What stands out on the face of the target that this antibody is aimed at? It is an arginine, a large, positively charged residue on a helix. Nearby are a glycine-containing loop, a greasy helical patch and a strand that carries acidic residues. The target is an ArnR1-like winged helix-turn-helix domain-containing protein from Nitrososphaerota, and winged helix-turn-helix domains commonly bind DNA.

Target sequence: MQREEKVRNRSKLDIIYDILASATGGVRKTHIMSRANLSSEQMNFYFNTLLHHSLLDAEKDSDDNLVYRTTQKGIKFLHCCAQIKSLIAPIVKVRTQGELLFL

Starting antibody, heavy and light variable domains: VH: QVQLRESGPGLVKPSQTLSLTCTVSGDSVDALFSYWNWIRQRPGRGLEWIGYILFGGISDYNPSLRSRIAISLETAKNQLSLRLSSVSAADTAIYYCARDDESLITRGSGRALDFWGQGTLVTVSS VL: DIQMTQSPSSLSASVGDRVTITCRASHNTGKYLNWYQQKPGKAPKLLIYAASNLASGVPSRFSGSGSRTDFTLTISSLQPEDFAAYYCQQGFYAPWTFGQGTRLEIK

The predicted pose of the binder on its target:
């Protein structure tokens, strides 16, 4: 018996977050595509945008292949996103009899 | 000054989970540019990087160990932890935690580990 | 993964000698090569970062050079406290990998 999982569309912000988080240790292009579940078209668009805004950087390895790494500006971006996520982290709701809704 | 100290049981039985804690002072484990690493040194072997974690649970692990590793932060106690599941004698090692801070003296230098804990020996034996 | 190979595996030298340890990477690491010193029973200590920069508090007799795949750690005038193991490490991309180490013995 197989469960079908619905694939939810990610916001542009979620995609950027996933790219930057995956590149904090330096990664090759193909690994980012796999880790962030990106098509070739999406990758070109987001990488060009992230490189342009200096959120991501690229350096050549031994065969002129590029290694992508999240910049200090990109780390600040991730930090802001993480702080926003922490402010809306799951809240335990007690809805039985309507007593305590939030903890 | 930044100081790190590992703690945990010195002896673990095969097939169990190894659990270690690193207590940090002089810096915050959720600091913006600090990457918190686990490294081990097995007998007669060199140093092996296990993984890192930074704020928001952003992490990466050595592929050779990825399926058995969980690294986490406990910001309230200013600690990071390592869990390594299904251990065997091959996991006997001195375990270190170490900081990589991209913003400081190592600016633009890649992952240089500037502060290390003293290390803790973990022996896996029945 | 980037493989790091150190040479020699062990070395004996006298106080005052010039000592050279080499590290070769299987792939280009740019300048993202670090050196560590580890004394018996102690944790490693950062000596050199980004191939050639001395870490805080490290004596000037230590120097690093090289780029891409070939790197050298030099101790210009060996002192008794330099008895230790030395490791190179690449920080270009994960997983961070270390050389197998060089044990330096002082006579």

How does the starting antibody meet that arginine, R35? In the model, heavy D60 forms a salt bridge with it, while heavy R66 sits close by with the same charge. Around them, heavy L32, F33 and F55 cover the helix near I75, heavy Y52 holds the T24–G25 loop, and light F92 lies against the strands. Residues are numbered sequentially along each chain. Every structure and every binding result here is computed; none has been measured.

## Light F92L

Does the substitution F92L, in the third CDR loop of the light chain, leave the target bound more firmly than the baseline, which is the starting antibody? No, just as firmly, by prediction. F92 packs on the target's E59, D61 and V67, and its backbone hydrogen-bonds to R69. L92 keeps that backbone bond and the packing on D61 and V67, but loses E59. Leucine is also greasy, which may be why it serves about as well. The baseline keeps F92.

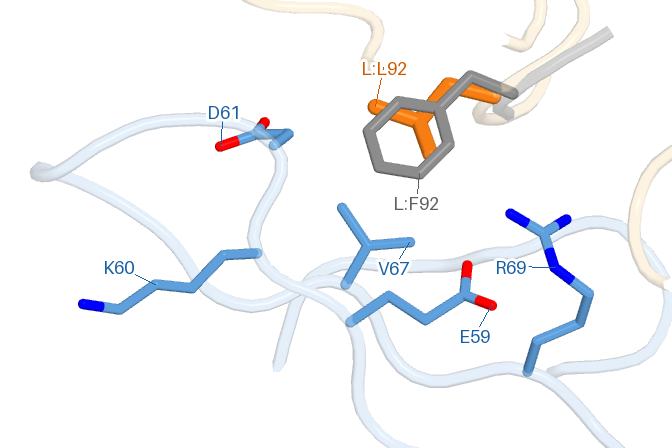
Close-up of light F92L, with the old side chain gray, the new one orange and the target's residues, including E59, D61, V67 and R69, blue. Here and below, any dashes link polar atoms that lie close in one sampled model; the discussion ignores those that don't recur across predictions.

## Light Y93I

Following Y93I, one position along the same light-chain loop, how does the design compare with the baseline? It is predicted to bind better. Y93 packs on the target's G26 and V67 and hydrogen-bonds to R28. I93 gives up that bond but packs on all three residues. Elsewhere, light A94 gains packing on G25, and heavy R111 loses a hydrogen bond to the backbone of T24. A compact, greasy side chain probably suits V67 and its surroundings. I93 joins the baseline.

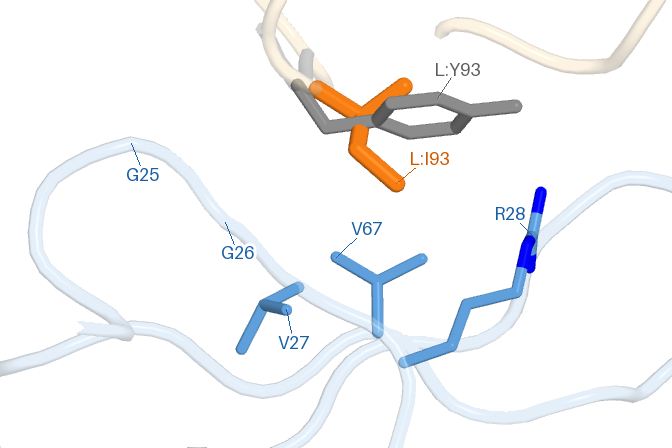
Close-up of light Y93I beside the target's G26, R28 and V67.

## Light F92Y

In which direction does F92Y, back at the light-chain position facing the strands, push binding? Nowhere; the prediction stays put. Y92 keeps the packing on the target's D61 and V67 and the backbone bond to R69, while contact with E59 goes. Light Y32 also stops packing on E59, and heavy R66 no longer crowds R35. Both side chains are aromatic and similar in size, a likely reason for the small effect. F92 stays.

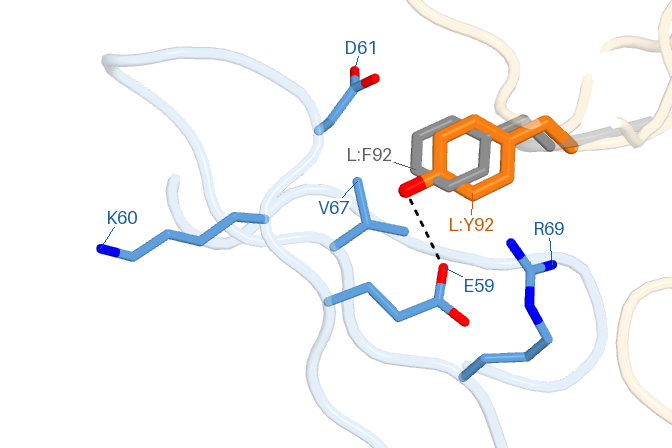
Close-up of light F92Y beside the target's E59, D61, V67 and R69.

## Light H27Q

Does H27Q, in the first CDR loop of the light chain, represent an improvement in binding? No; predicted binding is neither better nor worse. H27 has no steady contact with the target, whereas Q27 hydrogen-bonds to R28. One added polar contact here seems to count for little. The baseline retains H27.

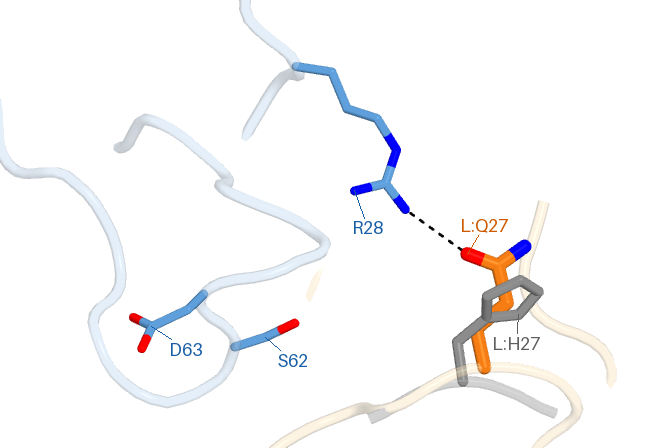
Close-up of light H27Q near the target's R28 and S62.

## Heavy L54F with light F92D

Do L54F, in the second heavy-chain CDR loop, and F92D, in the light chain, together leave the target bound more firmly than the baseline? No, far less firmly, the model predicts. Heavy L54 only grazes I75, while F54 packs on the target's Y17, A21 and L78. Light D92 swaps greasy packing for a salt bridge with R69, but its negative charge sits close to that of E59. The whole pose shifts, and heavy L32 leaves I75, K76 and H79 for A82 and Q83. The clash of charge at E59 may contribute, but the pair cannot be separated. Neither substitution is kept.

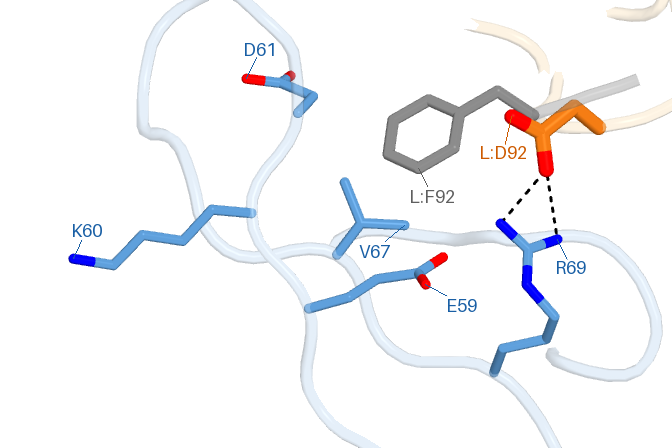
Close-up of light F92D beside the target's E59, D61, V67 and R69.

## Heavy Y52K

Following Y52K, in the second heavy-chain CDR loop, how does the design compare with the baseline? It is predicted to bind far worse. Y52 hydrogen-bonds to T24 and to the backbone of G25, and packs on both. K52 still bonds to and packs on T24 but loses G25. Heavy E102 also drops its backbone bond to Q72, and light I93 and A94 lose packing on the glycines, though A94 gains a backbone bond to G26. Lysine lacks tyrosine's aromatic ring, which probably matters against this loop. Y52 remains.

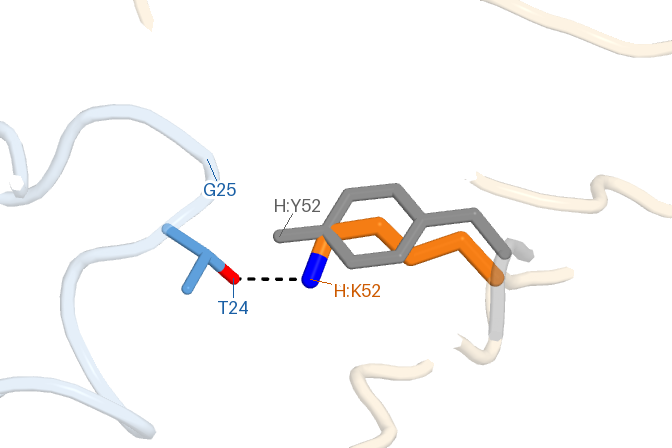
Close-up of heavy Y52K beside the target's T24 and G25.

## Heavy Y52R with light I93Y

In which direction do Y52R in the heavy chain and I93Y in the light chain, made together, push binding? Sharply downward, according to the prediction. R52 keeps its bond to and packing on the target's T24 but loses G25, much as lysine does. Y93 packs on the same G26, R28 and V67 as I93, while light A94 loses its packing on G25. Losing the aromatic ring at 52 is a plausible part of the cause, though the pair hides each share. The baseline keeps Y52 and I93.

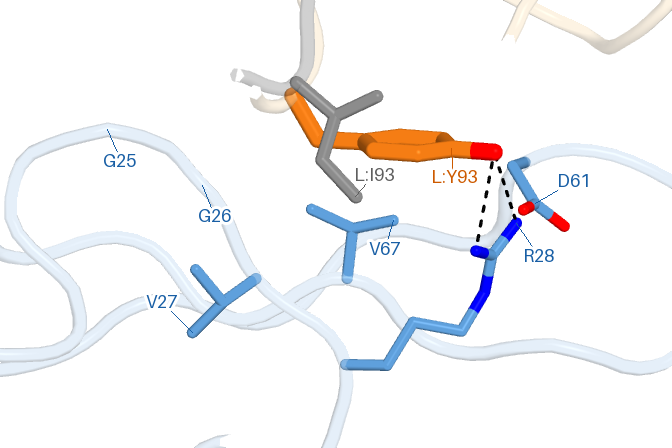
Close-up of light I93Y beside the target's G26, R28 and V67.

## Heavy I58H

Does I58H, in the second heavy-chain CDR loop, represent an improvement in binding? No, a large regression is predicted. I58 packs on the target's Y17, A21 and L78. H58 gains a hydrogen bond to Y17 but loses L78, even as heavy R111 regains its bond to the backbone of T24. A polar side chain is probably a poor match for a greasy pocket. I58 stays.

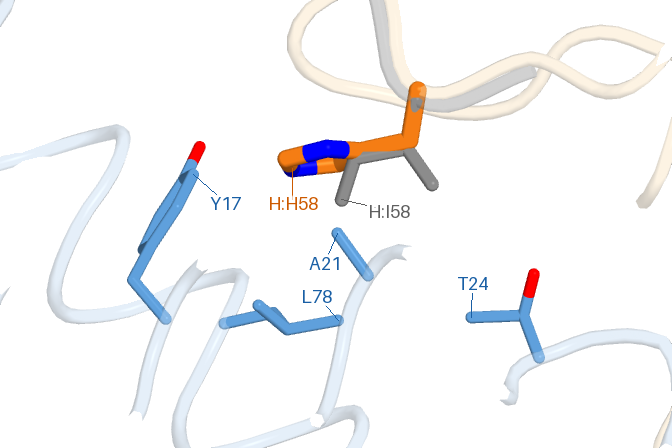
Close-up of heavy I58H beside the target's Y17, A21 and L78.

## Heavy Y35F

Does Y35F, in the first heavy-chain CDR loop, leave the target bound more firmly than the baseline? Yes, more firmly, by prediction. Y35 packs on the target's T24 in the current baseline, and F35 packs on both T24 and I75. Heavy R111 again hydrogen-bonds to the backbone of T24. Removing a polar hydroxyl likely suits the greasy I75. F35 is carried forward.

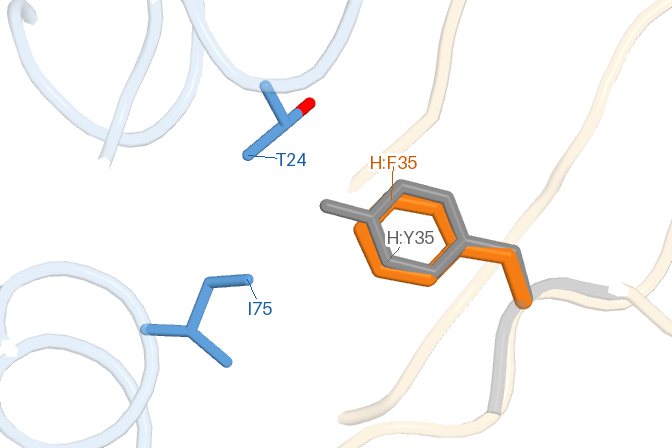
Close-up of heavy Y35F beside the target's T24 and I75.

## Heavy G108S

Following G108S, in the third heavy-chain CDR loop, how does the design compare with the baseline? The two are predicted to bind comparably. G108 comes only marginally close to the target's R69, and S108 makes no steady contact. With so little at stake here, a small effect is unsurprising. G108 is retained.

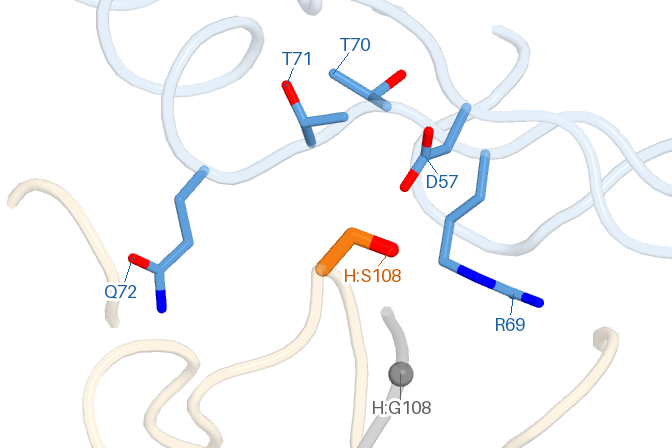
Close-up of heavy G108S near the target's R69 and Q72, with the old binder laid onto the new pose.

## Heavy S59T with light A94L

In which direction do S59T, in the second heavy-chain CDR loop, and A94L, in the third light-chain one, push binding together? Upward, the model predicts. S59 has no steady contact, while the backbone of T59 hydrogen-bonds to the target's R35. L94 keeps A94's packing on G25, adds V27, and moves its backbone bond from G25 to G26. Heavy D60 gains a bond to H31, and light W96 trades packing on G25 for a bond to its backbone. Light Y32 loses its bond to E59, and I93 its packing on G26. Leucine's larger greasy surface may help at V27, but the credit cannot be divided. Both substitutions enter the baseline.

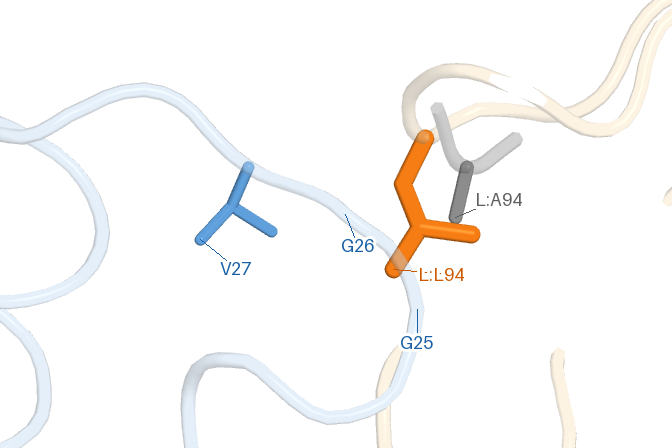
Close-up of light A94L beside the target's G25, G26 and V27.

## Heavy R111T with light F92E

Do R111T, in the third heavy-chain CDR loop, and F92E, in the light chain, represent an improvement together? No, a large regression is predicted. In the baseline, R111 hydrogen-bonds to the backbone of the target's T24 despite lying near the like-charged R69, and F92 packs on E59, D61 and V67. The model cannot place this variant reliably, so no new contacts can be read. Putting a negative charge near E59 and D61 is a plausible problem, but the pair leaves it unproven. R111 and F92 both stay.

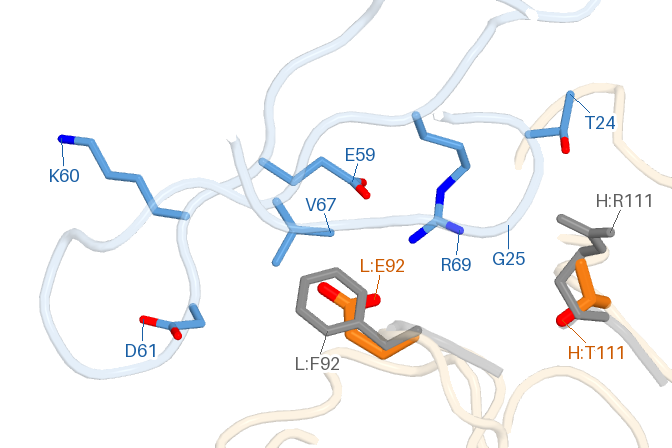
Close-up of light F92E and heavy R111T near the target's T24, E59, D61 and R69, with the variant laid onto the earlier design's pose.

## Heavy D30N

Does D30N, in the first heavy-chain CDR loop, leave the target bound more firmly than the baseline? No, just as firmly, by prediction. Both side chains only skirt the target's H79. The backbone of heavy S103 gains a hydrogen bond to Q72, with no visible benefit. The charge removed probably lies too far out to matter much. D30 remains.

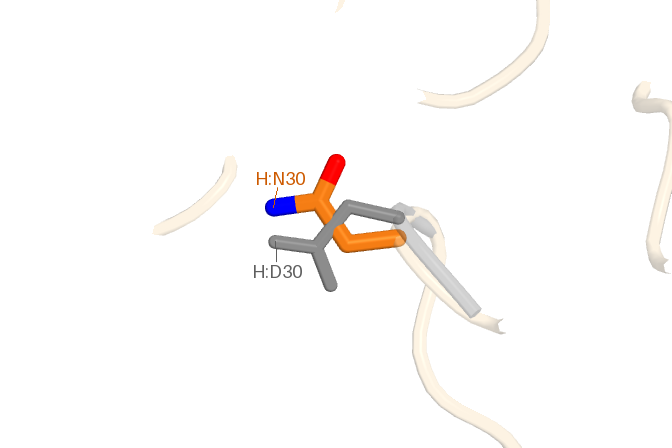
Close-up of heavy D30N, where no target residue is close enough to be drawn.

## Heavy F33Y

Following F33Y, also in the first heavy-chain CDR loop, how does the design compare with the baseline? Its predicted binding is comparable. F33 packs on the target's Q72, I75 and K76. Y33 keeps the first two, loses K76 and hydrogen-bonds to the backbone of Q72, while light Y32 regains its bond to E59. The aromatic ring is preserved, which may explain the even result. F33 is kept.

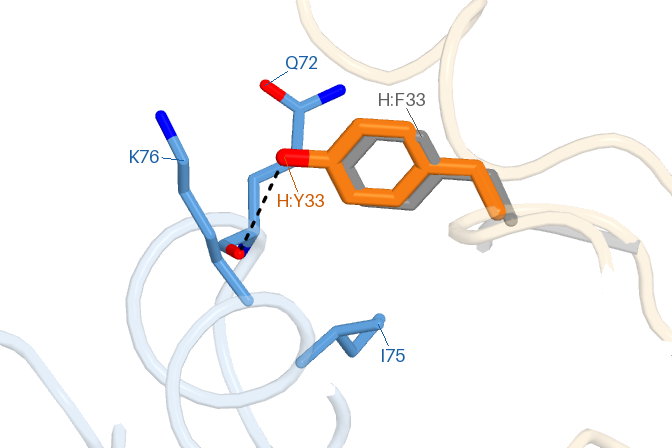
Close-up of heavy F33Y beside the target's Q72, I75 and K76.

## Light H27G

In which direction does H27G, in the first light-chain CDR loop, push binding? Nowhere, in the prediction. H27 and G27 alike lie at the margin of the target's S62, and light Y32 regains its bond to E59. A side chain with so little contact can probably be trimmed at little cost. H27 stays.

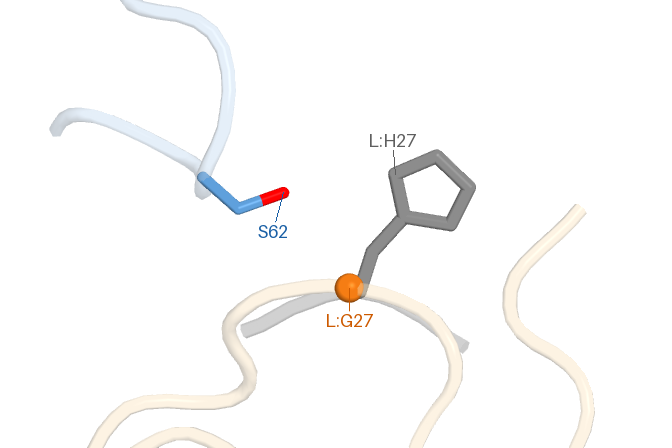
Close-up of light H27G near the target's S62.

## Heavy Y52V with light L94R

Do Y52V in the heavy chain and L94R in the light chain represent an improvement together? No, a regression is predicted. V52 loses every steady contact Y52 has with the target's T24 and G25. R94 bonds to T24 and still packs on G25, but leaves V27. Light Y32 and I93 regain contacts with E59 and G26, while heavy F55 leaves A82, and T59 and D60 lose their bonds to R35 and H31. Valine is too small to replace tyrosine's reach, a likely factor, though the arginine may share the blame. Y52 and L94 are retained.

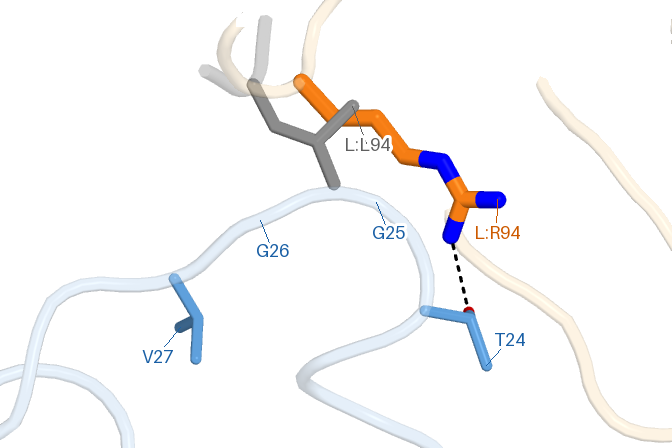
Close-up of light L94R beside the target's T24, G25, G26 and V27.

## Heavy I105T

Does I105T, in the third heavy-chain CDR loop, leave the target bound more firmly than the baseline? No, just as firmly, the model predicts. I105 comes only loosely near the target's Q72, whereas the backbone of T105 hydrogen-bonds to it. Light Y32 also regains its bond to E59. The contacts do not show why these gains bring no benefit. I105 stays.

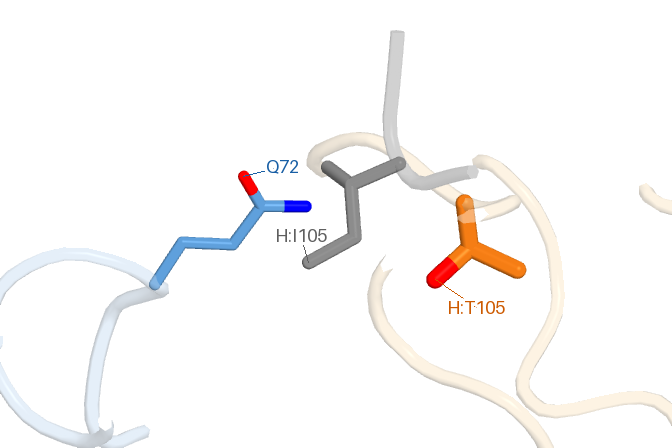
Close-up of heavy I105T beside the target's Q72.

## The design that stands

Which design is best overall? It is the one carrying light Y93I, heavy Y35F, heavy S59T and light A94L, and it is predicted to bind far better than the starting antibody.

Final antibody, heavy and light variable domains: VH: QVQLRESGPGLVKPSQTLSLTCTVSGDSVDALFSFWNWIRQRPGRGLEWIGYILFGGITDYNPSLRSRIAISLETAKNQLSLRLSSVSAADTAIYYCARDDESLITRGSGRALDFWGQGTLVTVSS VL: DIQMTQSPSSLSASVGDRVTITCRASHNTGKYLNWYQQKPGKAPKLLIYAASNLASGVPSRFSGSGSRTDFTLTISSLQPEDFAAYYCQQGFILPWTFGQGTRLEIK

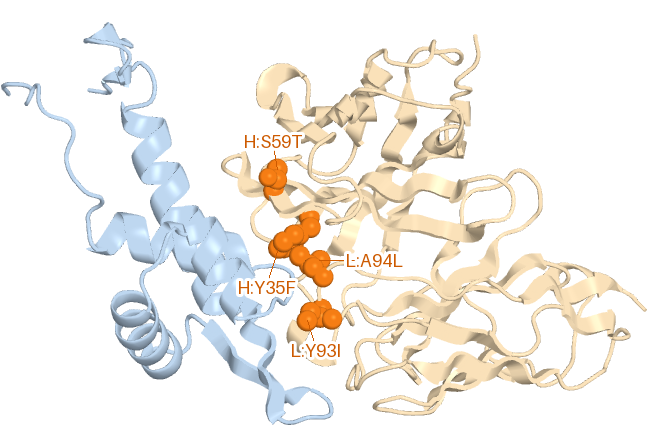
The whole final complex, with the target pale blue, the binder pale orange and the side chains that differ from the start shown as orange spheres.

## What this target wants

Which positions carry the interface, and what should fill them? The predictions favor a greasy heavy-chain surface over the target's helices: phenylalanine at 35, isoleucine rather than histidine at 58, and an aromatic at 33, where phenylalanine and tyrosine do equally well. Heavy 52 should stay tyrosine to hold T24 and G25. Lysine fails there by itself, while arginine and valine fail only in company with other changes.

What about the light chain? Isoleucine is favored over tyrosine at 93. Position 92 accepts phenylalanine, leucine or tyrosine, and acidic residues are best avoided beside E59 and D61, although both were tried only alongside a second substitution. Threonine at heavy 59 and leucine at light 94 are favored as a pair, with their separate shares unknown.

And the charges? Heavy D60 is worth keeping opposite R35 as a matter of chemistry, though no design tests it. Light 27 and heavy 30, 105 and 108 tolerate the changes tried, so they offer little predicted gain. A new hydrogen bond alone is a weak guide: several appear here without any predicted improvement.